Designing a helical minibinder against 5-carboxymethyl-2-hydroxymuconate delta-isomerase

The most distinctive residue of this site on bacterial 5-carboxymethyl-2-hydroxymuconate delta-isomerase is a loop leucine, flanked by a glycine and a phenylalanine. Both helices of the 80-residue starting binder rested against it. All the structures here, and every gain, loss or tie, were computational estimates rather than measurements.

Target sequence: MPHFYAECSDNIRREADLPALFAQVNAFLFGTGLFPLAGIRSRAIWLDTWQMADGRHDYAFVHMTLKIGAGRSLACQQQVGEQLFALIQQHFAPLMAQRYLALSLVIEVLPAELSYKQNNVHALFADVARS

Starting binder: NLRNKKEIKILKKQLDIVGVAQYKMLELSDDMTDAYKSGRGGASISKEKFDAFMEFFTAFMDVMFNRHQYLKKRIKELSQ

On binder helix 1, L26 lay against target L34, F35 and P36, D30 formed a salt bridge with target K117, and K37 reached target E113, S115 and Y116. On helix 2, M61 and F65 met target L34, with polar side chains making hydrogen bonds nearby. Each step made substitutions in the baseline, meaning the best binder up to that point.

Step 1. K24E, A43I, H68N and K72Q, compared with the baseline, were predicted to reduce affinity sharply. Binder H68 and K72, on helix 2, had both hydrogen-bonded to the backbone of target G31, while K24 on helix 1 and A43 in the binder's loop had no lasting contact. The variant could not be placed reliably on the target, so the contacts offered no explanation. The set was dropped.

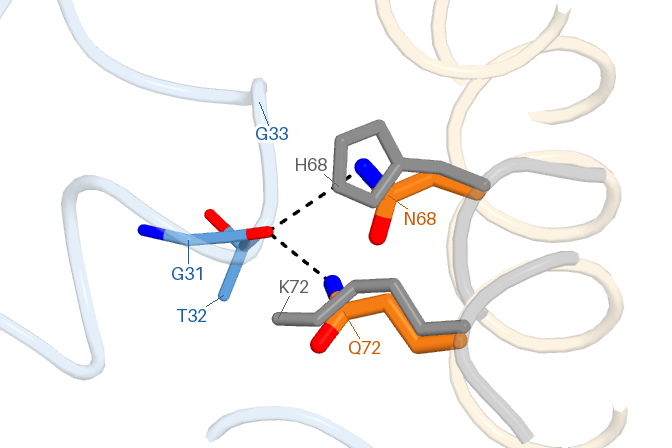
H68N and K72Q beside target G31, T32 and G33, with old side chains in gray, new ones in orange and target residues in blue. Only one of the repeated predictions is pictured each time, with dashes for its possible hydrogen bonds; some don't hold up in repeat predictions, and the text doesn't count them.

Step 2. The K72Q variant probably bound about equally well, by the prediction. Glutamine made the same hydrogen bond to the target G31 backbone as lysine, suggesting that a neutral donor could serve here. Binder V20 lost its contact with target A129, and the baseline stayed unchanged.

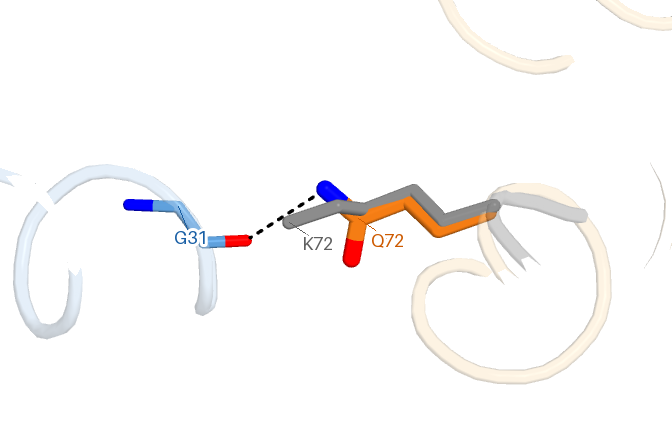
K72Q beside target G31.

Step 3. It seemed from the modelling that the V20R, Y23H, L26F and K37S variant bound less strongly than the baseline. Binder F26 kept the leucine's partners, and H23 lay against target A126 instead of A129. Binder R20 only grazed the target, as did S37, which gave up the lysine's packing and its hydrogen bond to the target S115 backbone. Serine may have been too short for that loop, but its effect was not isolated. None of the four was kept.

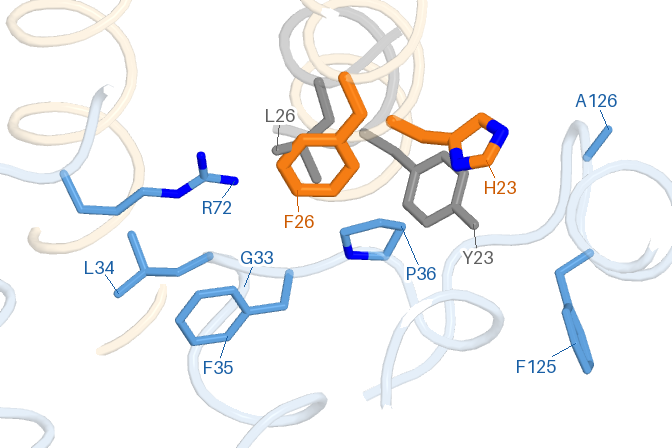
L26F and Y23H with target L34, F35, P36 and A126.

Step 4. Q22N, E27D, D62T and K72R were predicted to lower affinity far below the baseline's, and were discarded. Binder Q22 had hydrogen-bonded to the target G33 backbone and binder D62 to target S73, whereas E27 had no regular partner. Changing the reach of these polar groups could have broken their bonds, but no dependable complex emerged to show it.

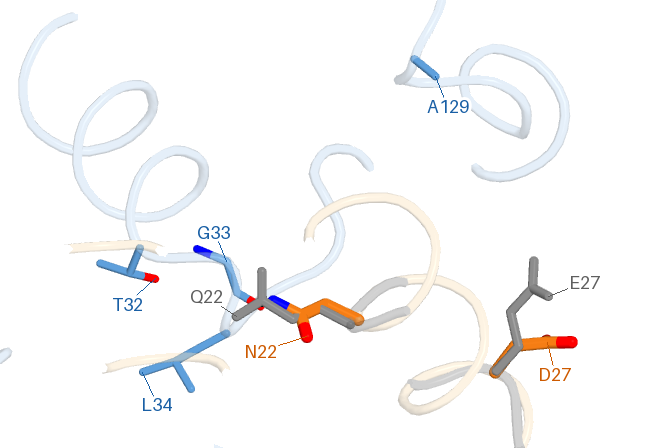
Q22N and E27D near target T32, G33, L34 and A129.

Step 5. The D30T variant probably bound much worse, according to the calculation, and was left behind. Binder D30 had paired with target K117, and with threonine there the binder found no convincing position. Threonine is uncharged, and its branching close to the backbone suits a helix poorly. The loss belonged to this one substitution, most plausibly through removal of the salt bridge.

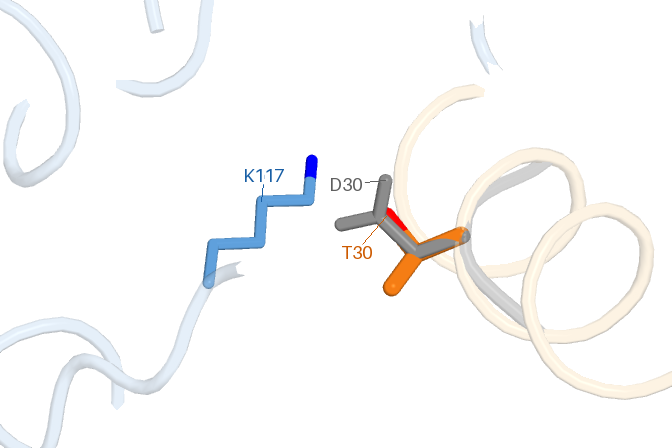
D30T and target K117, with the variant overlaid on the earlier design's pose.

Step 6. It appeared that the D16S, Y23T, M61R and F65V variant had far weaker predicted binding than the baseline, so it was not kept. Binder D16 and Y23 had lain near the target's C-terminus, M61 against target L34, and F65 among target T32, L34, C76, Q79 and V80. Putting a charge beside that leucine while shrinking the ring to valine could have spoiled the nonpolar packing, although the variant's placement was too uncertain to check.

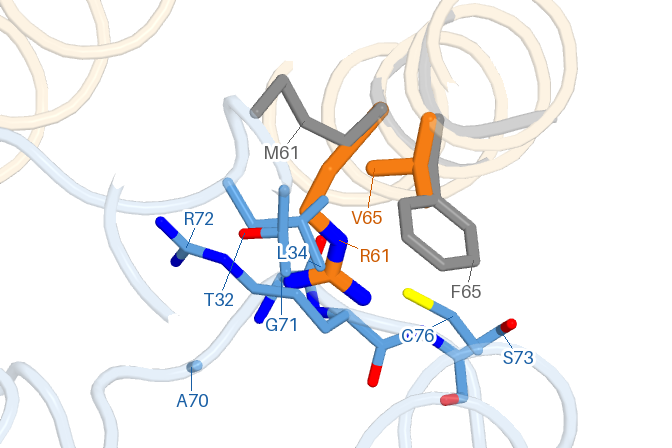
F65V and M61R superimposed on the earlier design's pose, near target T32, L34, R72 and C76.

Step 7. H68N, compared with the baseline, was predicted to enhance affinity. Asparagine kept the histidine's hydrogen bond to the target G31 backbone, and on the other helix binder Q22 gained one to the target T32 backbone. The smaller amide may have let both helices settle more closely around this stretch, where glycines leave the main chain accessible. H68N was carried forward.

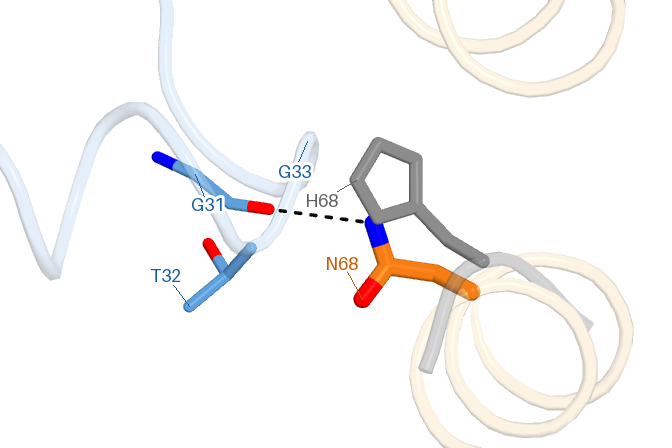
H68N next to target G31, T32 and G33.

Step 8. The Q22L, M54F, F57Y and D62W variant was expected to bind much worse, and was set aside. Leucine could not supply the side-chain hydrogen bonds from binder Q22 to target T32 and G33. The other substitutions all added bulk where helix 2 had followed the target loop from A70 to S73. Lost bonds and crowding were both plausible causes, but there was no trustworthy structure to separate them.

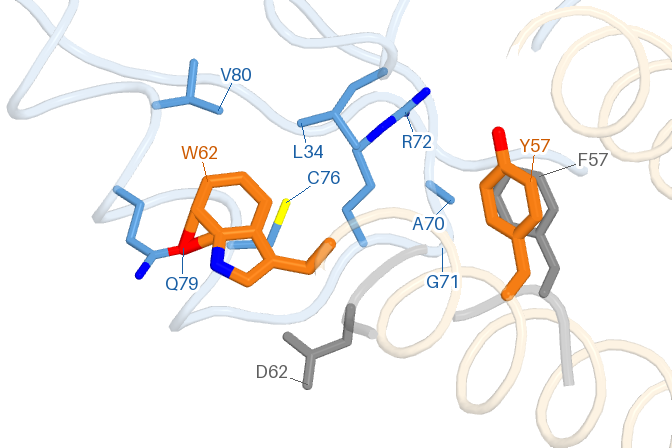
D62W and F57Y with target A70, G71, R72 and C76.

Step 9. It seemed that the L26N, K37S, M54K and F57D variant bound less strongly than the baseline in the model. Binder D57 gained a salt bridge to target R72, and N26 a hydrogen bond to the target G33 backbone. However, N26 no longer covered target L34 and F35, binder Q22 lost its own bond to G33, and binder S37 and K54 made only glancing contact. The new polar links apparently did not repay the lost packing, and the baseline stood.

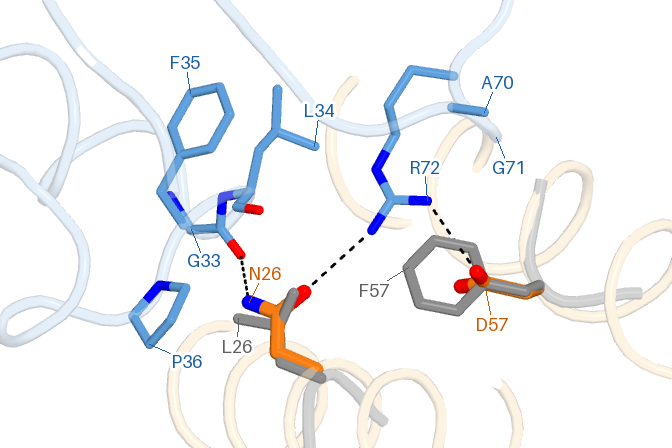
L26N and F57D near target G33, L34, P36 and R72.

Step 10. Q22S, K37L, M54V and N68I were predicted to cut affinity greatly relative to the baseline. Binder S22 bonded to target G33 but no longer to T32. Binder L37 still touched target E113 but could not bond to the S115 backbone, binder I68 lost the bond to target G31, and binder V54 fell away from target A70. The loss of backbone hydrogen bonds was a likely contributor, and the set was rejected.

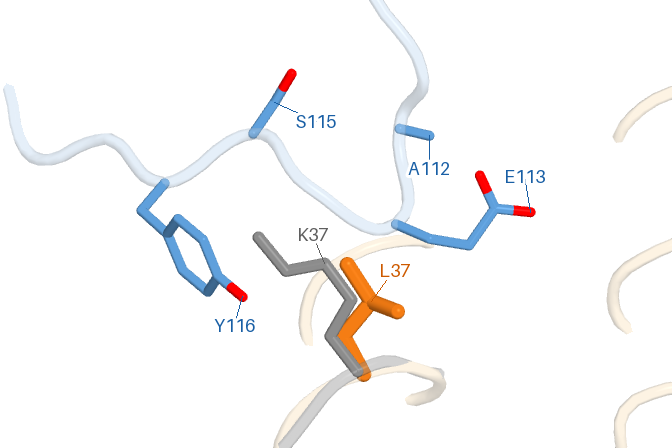
K37L beside target A112, E113, S115 and Y116.

Step 11. The V20D, L26F, N66F and Q69F variant probably bound far worse, as computed, and was not retained. It put a charge where binder V20 had packed against target A129 and S131, and rings where binder N66 had brushed target Q79 and binder Q69 had bonded to target Q83. No clear binding arrangement resulted. L26F had also been in the step 3 variant, but neither step tested it alone.

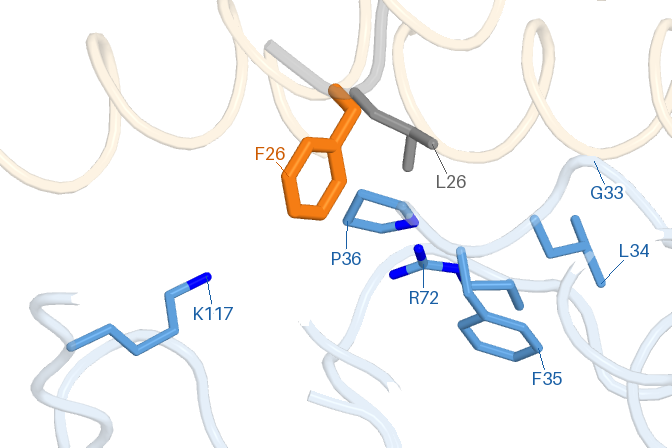
L26F with target G33, L34, F35 and P36.

Step 12. The modelling suggested that the N1S, Y23L, E27Q and K49G variant bound about as strongly as the baseline, which stayed in place. Binder L23 leaned on target D127 instead of A129, and binder Q27 gained a hydrogen bond to the target A126 backbone. Binder positions 1 and 49 remained out of steady contact. This edge of the interface seemed able to swap partners at little net cost.

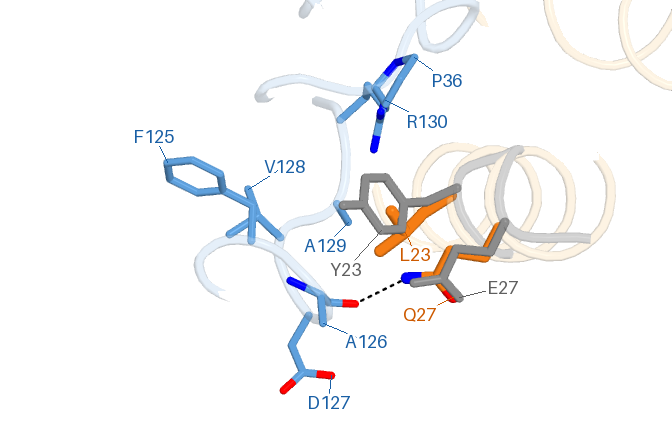
Y23L and E27Q near target A126, D127 and A129.

Step 13. G19M, E27Q, R40K and I45L, compared with the baseline, were predicted to preserve affinity. Binder M19 reached target F30 and G31, which glycine had not, while Q27 only skimmed target A126 and the two loop substitutions found no partner. Binder T58 and N68 gained backbone hydrogen bonds, but Q22 lost its bond to target G33. Gains and losses may have cancelled, and the set was not adopted.

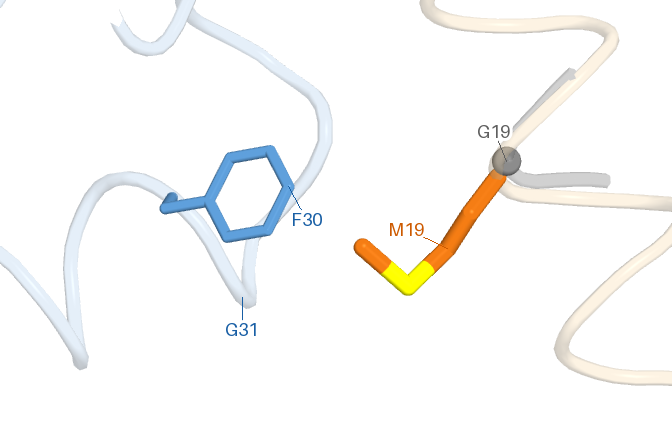
G19M beside target F30 and G31.

Step 14. The K13A, V20L, K24E and K72Q variant probably bound better, by the prediction, and became the baseline. Binder K24 had hardly met the target, whereas E24 formed a salt bridge with target R130. Binder L20 and Y23 both packed against that arginine, Q72 kept the bond to target G31, and A13 made no contact. An acid facing an arginine was an appealing explanation, though not an isolated one. This design held three of the four step 1 substitutions, which pointed to A43I or the different background as the trouble there.

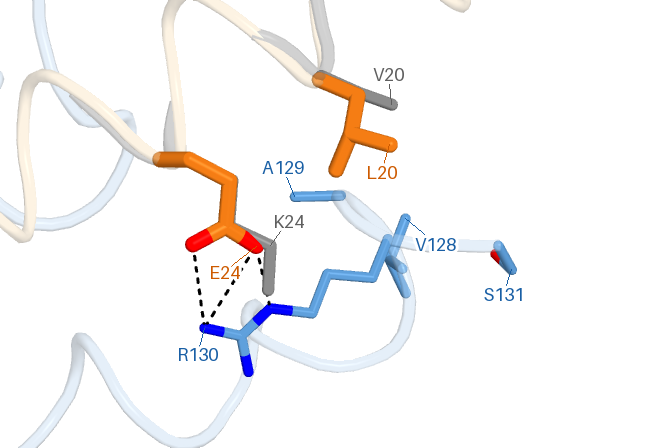
V20L and K24E with target A129, R130 and S131.

Step 15. It seemed that the K37V, T58S, F65S and N68E variant had much weaker computed binding than the baseline, and it was dropped. Serine removed the binder ring that had lain between target L34 and V80. Valine and glutamate could not donate the side-chain hydrogen bonds that binder K37 and N68 had offered to the backbones of target S115 and G31. Any of these could have mattered, since the complex was not modelled with confidence.

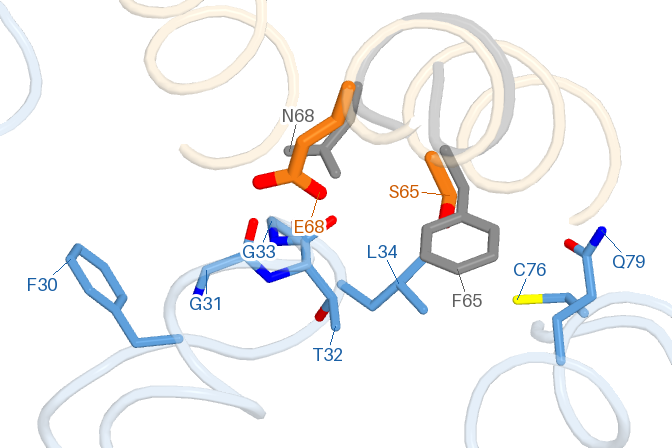
F65S and N68E laid over the earlier design's pose, with target G31, T32, L34 and C76.

Step 16. K47G, M61I, F65W and N68L were predicted to reduce affinity steeply against the baseline, and were not kept. Binder K47 had only brushed target E113. Binder positions 61 and 65 stayed hydrophobic but changed shape beside target L34, and leucine removed the amide that bonded to target G31. Hydrophobicity alone may not have been enough here, though the variant's new contacts could not be determined.

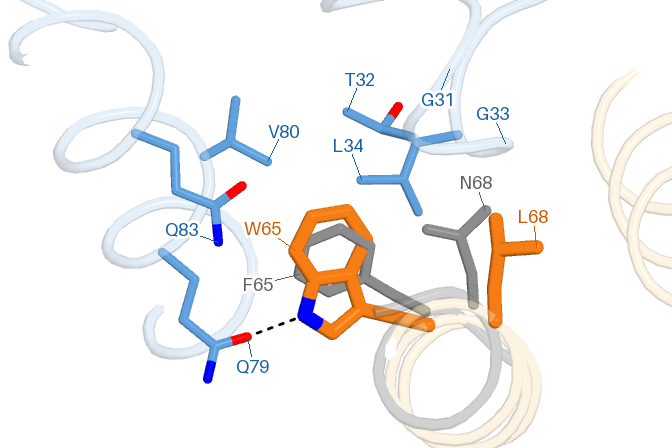
F65W and N68L near target G31, L34, Q79 and V80.

Step 17. The L20I variant was expected to bind about equally well. Isoleucine only grazed target A129, and the packing of both binder L20 and Y23 against target R130 disappeared. That packing therefore seemed dispensable, which indirectly favored the salt bridge as the explanation for step 14. The baseline kept L20.

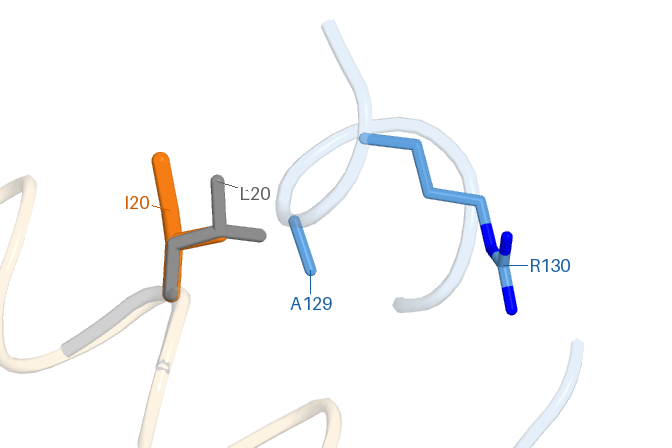
L20I beside target A129 and R130.

Step 18. It appeared from the prediction that the G19M, S38N, K49G and N66Q variant bound more strongly than the baseline, and all four were kept. Binder M19 again lay on target F30 and G31. Binder Q66, one methylene longer than asparagine, turned a faint contact with target Q79 into a hydrogen bond, and binder K37 gained one to the target A112 backbone. Binder N38 and G49 had no steady partners, and Y23 left target R130. G19M and K49G had each appeared in neutral sets, so N66Q was a plausible contributor, but it was never tested alone.

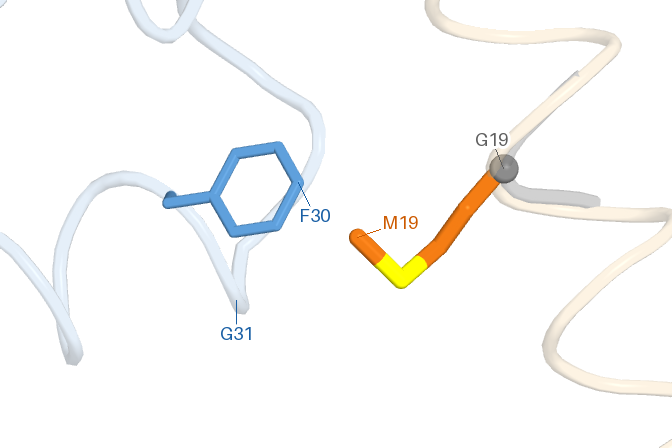
G19M with target F30 and G31.

The step 18 design was the best overall, with a confidently modelled interface and far better predicted binding than the start. It carried K13A, G19M, V20L, K24E, S38N, K49G, N66Q, H68N and K72Q.

Final binder: NLRNKKEIKILKAQLDIVMLAQYEMLELSDDMTDAYKNGRGGASISKEGFDAFMEFFTAFMDVMFQRNQYLQKRIKELSQ

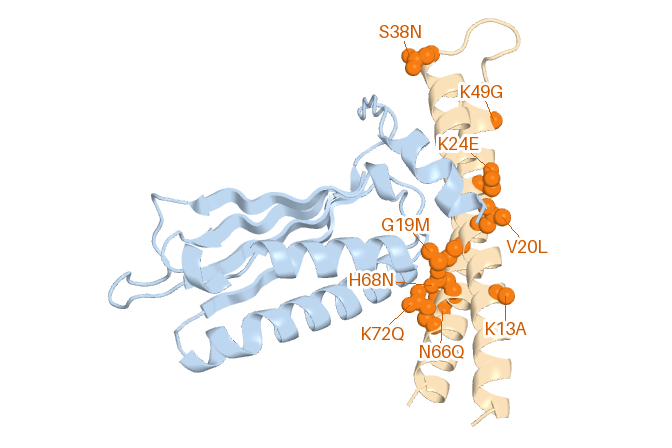
The whole final complex, with the target in pale blue, the binder in pale orange and side chains that differ from the start as orange spheres.

The predictions favored a nonpolar center around target L34, supplied by binder L26, M61 and F65, with binder M54, F57 and T58 along the target loop from A70 to S73. Around it they favored side chains that hydrogen-bond to exposed target backbone: amides at binder 22 and 68, an amide or lysine at 72, and a long lysine at 37. The clearest evidence, from single substitutions, supported aspartate at binder 30 opposite target K117 and asparagine at binder 68 opposite target G31. Grouped substitutions gave weaker support to glutamate at binder 24 facing target R130, glutamine at 66 facing target Q79 and methionine at 19 on target F30. Binder positions 20 and 23 accepted other hydrophobic residues. The predictions argued against losing the acid at binder 30 and, less specifically, against sets that reshaped the nonpolar center, made it polar, or replaced the surrounding hydrogen-bonding residues with hydrophobic ones.